Side-chain preferences of a nanobody against bacterial adenylate kinase

This site on bacterial adenylate kinase mixes acidic and basic side chains with small nonpolar patches, spread over helices, strands and loops. A binder has to cover the nonpolar surface while leaving the charged groups with either a partner or access to water. Every structure and binding outcome described here is computed rather than measured.

Target sequence: MNIVFLGPPGAGKGTYADILSNMLNLPVIATGDLFRAEIERGTELGKKVEHYVKTGELVPDDIVIKLIENIIDSEEAKGGVIFDGFPRTVAQAKKLDELLAQRGKGIDIVIELSVPDDVIVRRLSSRRICPKCGRIYNLISNPPKDDEKCDFDGEKLIQRDDDKPETIRKRLKVYYERSAPLVSYYKSGKASKYLIIDTSRSVEDGYKNMIAALKGLGFELRTR

Starting nanobody: DVQLVESGGGLVQAGGSLRLSCAASGFSVRINDMYWGRQAPGKGREWVSGISRIYGPTYYADSVKGRFTISRDNAKNTLYLQMNNLKPEDTALYYCARISLGDDSPIYWGQGTQVTVSS

Backbone model:
Amino acid sequence: MNIVFLGPPGAGKGTYADILSNMLNLPVIATGDLFRAEIERGTELGKKVEHYVKTGELVPDDIVIKLIENIIDSEEAKGGVIFDGFPRTVAQAKKLDELLAQRGKGIDIVIELSVPDDVIVRRLSSRRICPKCGRIYNLISNPPKDDEKCDFDGEKLIQRDDDKPETIRKRLKVYYERSAPLVSYYKSGKASKYLIIDTSRSVEDGYKNMIAALKGLGFELRTR
Amino acid sequence: DVQLVESGGGLVQAGGSLRLSCAASGFSVRINDMYWGRQAPGKGREWVSGISRIYGPTYYADSVKGRFTISRDNAKNTLYLQMNNLKPEDTALYYCARISLGDDSPIYWGQGTQVTVSS
């Protein structure tokens, strides 16, 4: 079973993808994780990706698609995958559909997370990141044990420059403008189901909403 | 429930080896990022090693690189840390962790296993 998560920054894609991943025993595929893995392994693709990551340039689609193809063919992804942060464009979505179709597969469900802008601004402006290990905290919903220090390594937490409220609103505008064709592409498709899930409240409420919507489509869900 | 139980600690002479285990329940180590950390007496916590979910890339703190090896056995749902050429400064409480995706997800910690390296 192959699932795509869509939603603006701060909608909780990582959180809900992780929950669904553990419930369905399906790996989450995030392109950033694939890039980091290839770089650390020192592969030829990793060397190419490292250049783009270091310069802040977008990784070319042919490299991203090759990495996705390698994952789809892996033993770890045999039962299907959950895509988080990919595809981001209609062109990528079409290439993904082609890759899956060559394997007699497709995207089964597209899940769009829905959150009002003011909730996103509050969430992202409260986000903190450990610069050493990369662990993410939220000063409101998931604070560190000791004031602004990483629970894992004690490093002082930082706020991303683009997590300031004015910048967050600009990021949201860009997201909605760029995602509209992708949303339209998936909604017009007849091969996959499209769900809109309210994740503006607690994680527990969003989990319940997601489970109810999946059951409403007739999916049999393993509960824990 | 999510549980992490470490074992395999003990007393060892410098230059020796130990293998730590972390038995996981309530989730699959195959599809989660897994970590080892340590805390020496009177010191802050230190990140030691991690293994990513899919593809399983491994990474290490500079202080242990080349001496320690993280691995997992998905069939046993168990994380391992092979520690070779142990030094007195490796003396610490070692704990495993699952760190979830997203900023609203908790860290799941083990209780830890003591490693003591005598000179």

Residues are numbered sequentially along each chain, not by an antibody scheme. Each mutant is made from and compared with the template, the best design so far, which at first is the starting nanobody.

Swapped into the template, Ile99Glu is predicted to impair binding. Ile99, in CDR3, rests against the target's Arg135. Glutamate could in principle pair with that arginine, but the mutant has no reliably modelled complex, and the result suggests that nonpolar contact serves better here.

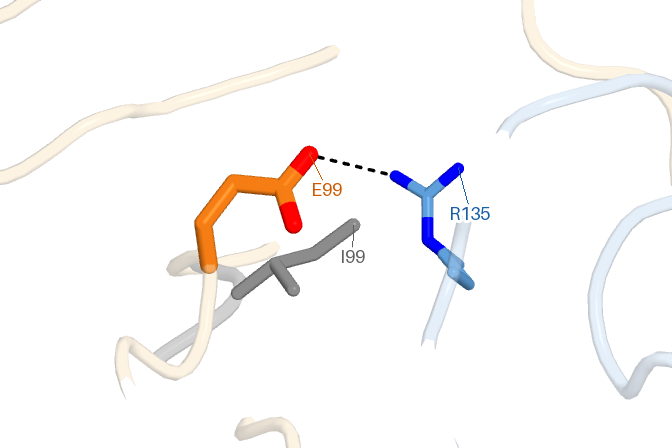
Ile99Glu beside target Arg135, with the old side chain in gray, the new one in orange and the target in blue. Throughout, dashed lines are the polar contacts of just the one model drawn; the discussion ignores those that don't recur across predictions.

With Arg98Lys, the complex is expected to form less readily. Arg98 of CDR3 makes a salt bridge with target Asp18. The lysine's contacts are uncertain, but since it keeps the charge, arginine's reach or its flat, hydrogen-bonding guanidinium group probably matters.

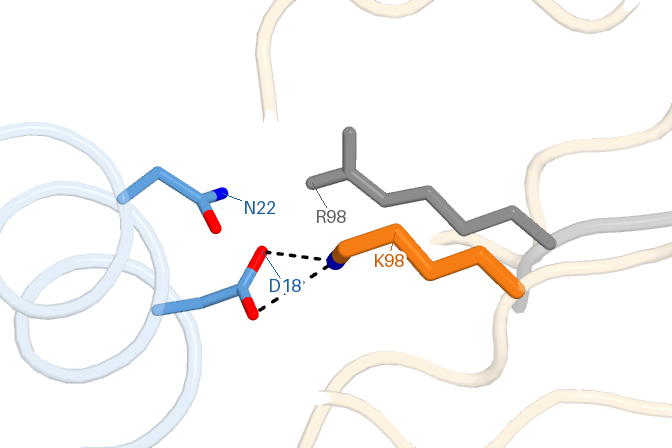
Arg98Lys with target Asp18 and Asn22.

The Tyr55Gly + Ser100Asp mutant is a worse predicted binder than the template. Tyr55 in CDR2 lies against target Leu34, Arg41, Asn70 and Ile71 and hydrogen-bonds to the Ile71 backbone, while Ser100 in CDR3 grazes target Asp18. Glycine removes the ring, and aspartate brings a negative charge near another. Either could be responsible, and no dependable structure separates them.

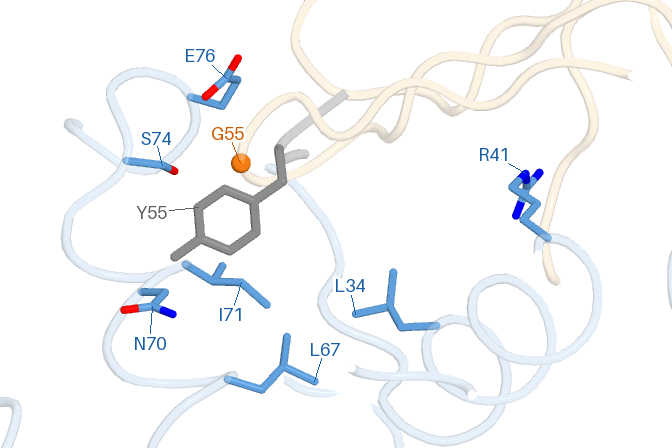
Tyr55Gly among target residues including Leu34, Arg41, Asn70 and Ile71.

The Arg98Gln mutant is modelled to bind far less tightly than the template. Its placement is unresolved, but neutral glutamine cannot keep the salt bridge to target Asp18. The loss exceeds that with lysine, which suggests that positive charge counts as well as shape.

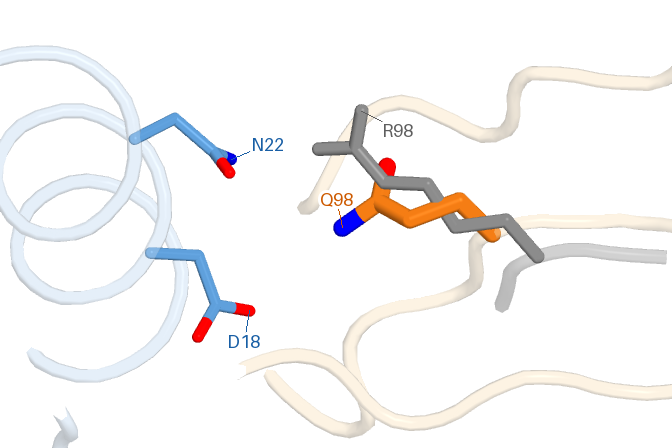
Arg98Gln with target Asp18 and Asn22.

With Ser100His, predicted binding goes down. The small serine only brushes target Asp18, so an imidazole ring may crowd this spot or disturb CDR3, although there is no trustworthy model of the mutant to show it.

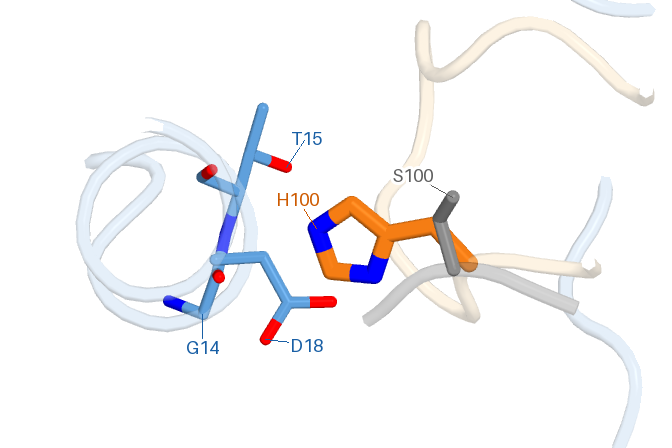
Ser100His near target Gly14, Thr15 and Asp18.

Introducing Gly26Asp + Arg30Lys into CDR1 weakens computed binding. Gly26 has no lasting contact with the target, whereas Arg30 hydrogen-bonds to target Asn25 and to the backbones of Asn25 and Glu76. The new contacts cannot be assigned. Lysine may fail to reproduce those bonds, or the loop may need glycine's flexibility.

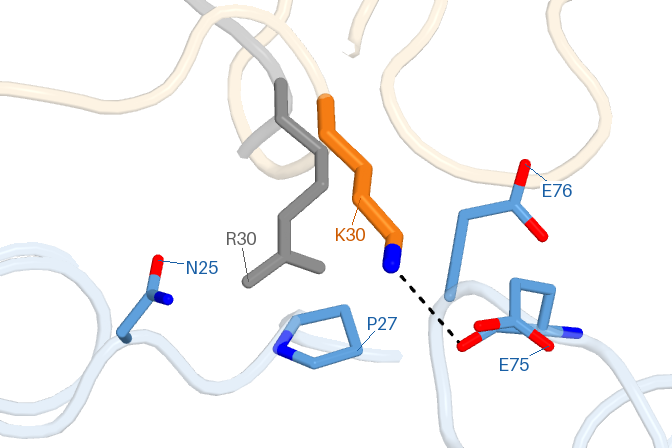
Arg30Lys with target Asn25, Pro27, Glu75 and Glu76.

After Ile31Asn + Asn32Tyr, the complex is predicted to form far less readily. In CDR1, Ile31 covers target Asn25, Leu26 and Pro27, and Asn32 hydrogen-bonds to target Asn22. The pair makes a nonpolar contact polar and a compact one bulky. Both are plausible costs, but the mutant settles into no clear binding mode.

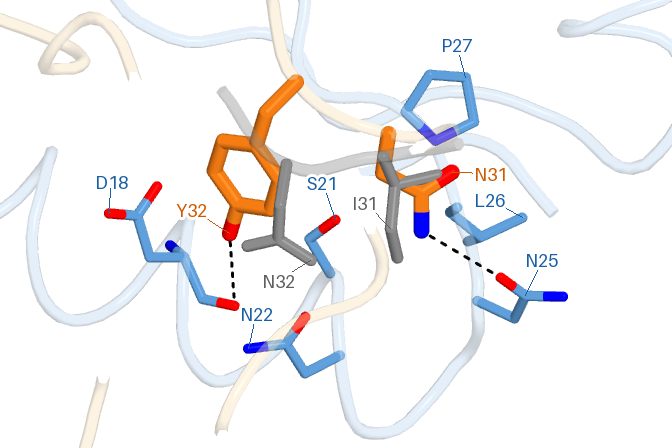
Ile31Asn + Asn32Tyr facing target residues including Asn22, Asn25, Leu26 and Pro27.

Phe27Leu gives a poorer binder than the template in the predictions. Phe27 of CDR1 hardly reaches target Asn22, and the leucine cannot be placed with confidence, so contacts do not explain the loss. The ring may help support the loop.

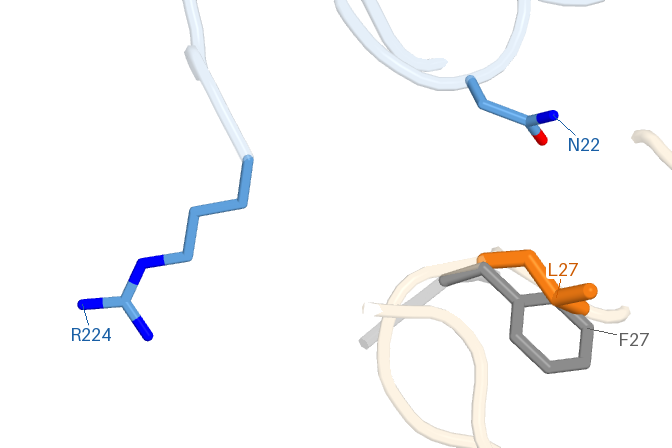
Phe27Leu with target Asn22 and Arg224.

The Ile31Pro + Ser105Phe mutant is expected to bind much less tightly. Proline restricts the CDR1 backbone where Ile31 meets target Asn25 through Pro27, and phenylalanine adds bulk in CDR3 where the Ser105 backbone bonds to target Asn142. No reliable complex emerges. Both pairs that replace Ile31 fare very badly, which hints at its importance without isolating it.

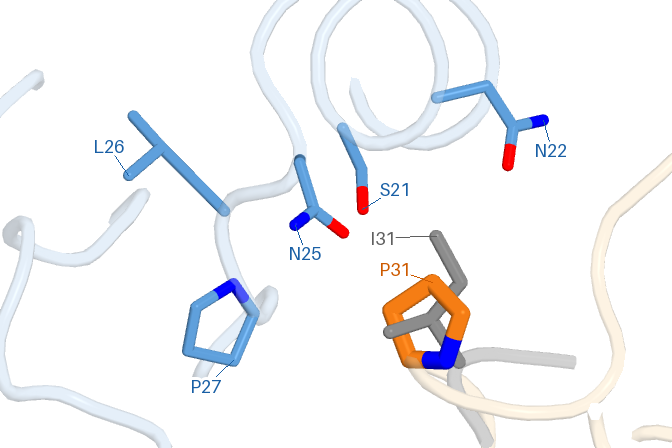
Ile31Pro with target Ser21, Asn22, Asn25, Leu26 and Pro27.

With Arg30Ser + Asp104Glu, predicted binding goes up sharply, and this mutant becomes the template. Ser30 gives up the arginine's hydrogen bonds and only skims target Glu76. Glu104 in CDR3, like the aspartate, bonds to target Ser141 and lies against Val203. Elsewhere, binder Ser28, Tyr35 and Asn74 gain hydrogen bonds to target Asn25, the Cys133 backbone and Glu76, respectively. The nanobody may be seated better overall, but this pair alone cannot show which substitution is responsible.

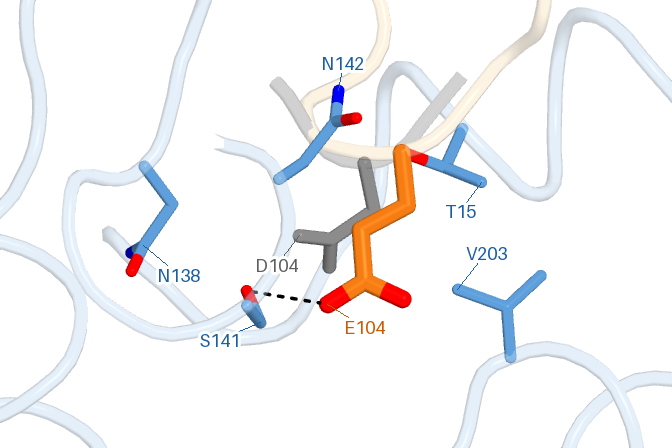
Asp104Glu with target Thr15, Asn138, Ser141, Asn142 and Val203.

Placed in the new template, Ser100Pro boosts modelled binding and is carried forward. Ser100 at this stage hydrogen-bonds to target Asp18, while proline only lightly touches Asp18 and Arg135. In CDR2, Arg53 gains a bond to the target's Val28 backbone, and Ile54 shifts from target Pro27 to Ile29 and Asp33. Binder Tyr55 loses target Leu34, and binder Asn74 loses its bond to Glu76. Proline may hold CDR3 in a useful shape, as histidine and aspartate would not.

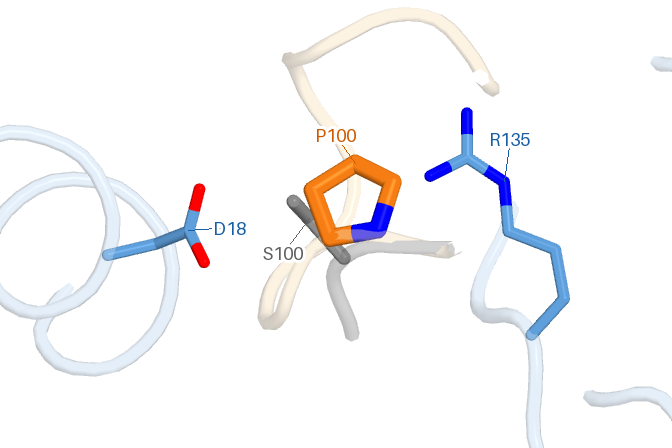
Ser100Pro beside target Asp18 and Arg135.

With Ser30Arg + Asp103Pro, the complex is computed to form less readily, so the template stands. Arg30 recovers its bonds to target Asn25 and Glu76, but those from binder Ser28 to Asn25 and from binder Arg53 to Val28 disappear. In CDR3, Asp103 contacts target Ile136 and Tyr137 and bonds through its backbone to Thr15 and Asn142. Proline, which has no backbone NH, keeps only Asn142 as a partner. Either substitution could account for the decline.

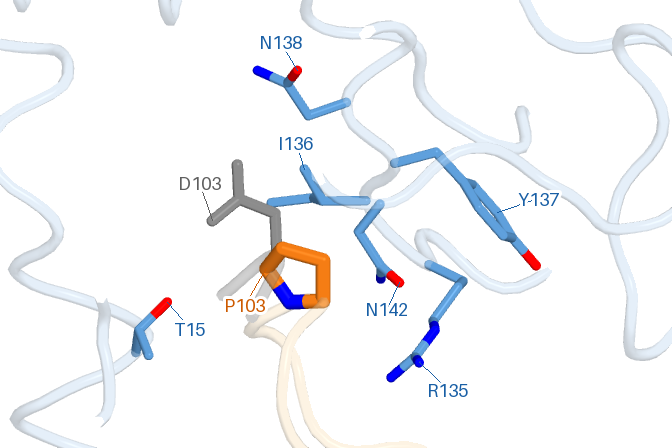
Asp103Pro among target residues including Thr15, Ile136, Tyr137 and Asn142.

The Glu104Asp mutant is a far worse predicted binder than the template. Both acids reach target Ser141 and Val203, but Glu104 in this template also lies against Thr15, which aspartate misses. Further away, binder Tyr95 loses its bond to the target's Phe152 backbone, and binder Arg45 comes close to the like-charged target Lys145. Charge is unchanged, so the extra methylene appears to matter, and it probably contributes to the gain from Arg30Ser + Asp104Glu. Glu104 stays.

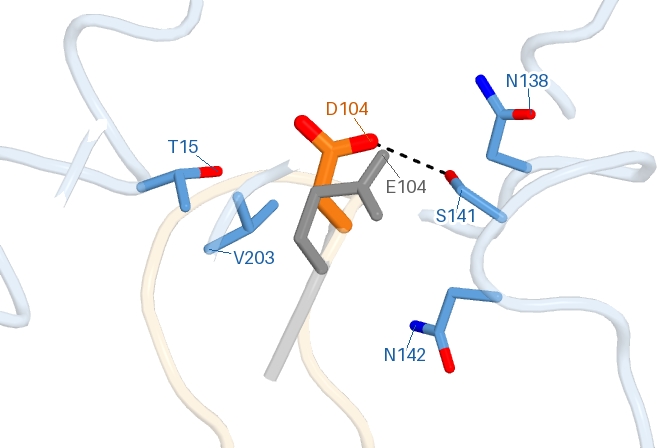
Glu104Asp with target Thr15, Asn138, Ser141, Asn142 and Val203.

The Ser28Asn mutant is predicted to bind about as tightly as the template. Either small polar side chain at this CDR1 position hydrogen-bonds to target Asn25, which likely explains the tie. Ser28 is retained.

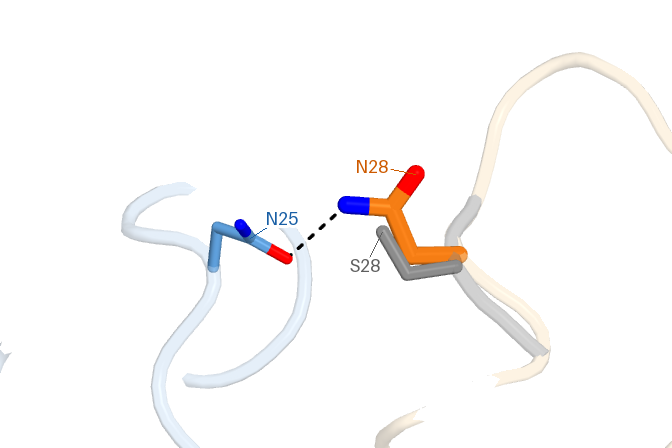
Ser28Asn beside target Asn25.

With Pro57Val, expected binding rises, and the substitution is kept. Pro57 in CDR2 sits against Ala37 and Glu40 on a target helix. Valine keeps both contacts and adds Arg41, although binder Ile54 loses target Ile29 and binder Tyr55 loses Asn70. The branched side chain may better cover the nonpolar stems of the helix's charged residues.

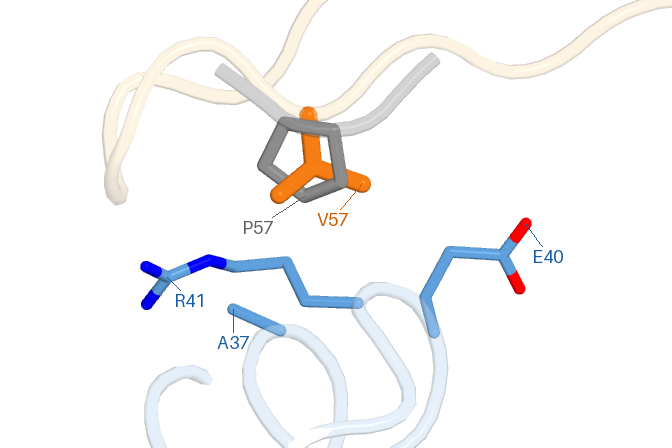
Pro57Val against target Ala37, Glu40 and Arg41.

The best design overall carries Arg30Ser + Pro57Val + Ser100Pro + Asp104Glu. It has a confidently modelled interface and is predicted to bind far better than the start.

Final sequence: DVQLVESGGGLVQAGGSLRLSCAASGFSVSINDMYWGRQAPGKGREWVSGISRIYGVTYYADSVKGRFTISRDNAKNTLYLQMNNLKPEDTALYYCARIPLGDESPIYWGQGTQVTVSS

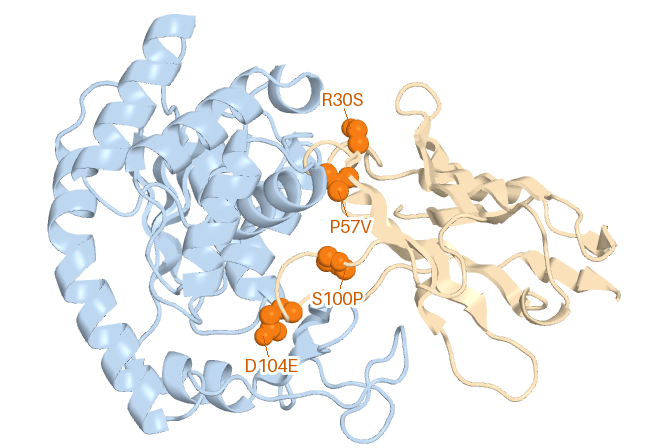
The whole final complex, with the target in pale blue, the binder in pale orange and the side chains that differ from the start as orange spheres.

For this target, the predictions favor a CDR3 with arginine at 98 to pair with target Asp18, nonpolar isoleucine at 99 against Arg135, proline at 100, and glutamate at 104 to span Thr15, Ser141 and Val203. They prefer valine at binder position 57 against the helix and phenylalanine at 27, and accept serine or asparagine at 28. Binder Ser30, Ile31, Asn32, Tyr55, Asp103 and Ser105 look worth keeping, though that evidence comes only from paired substitutions. Binder Tyr35, Trp47, Tyr95 and Trp109 surround target Phe152 in the model but are untested. The predictions argue against shortening the acid at 104, neutralizing 98 or settling for lysine there, and placing glutamate at 99 or histidine at 100.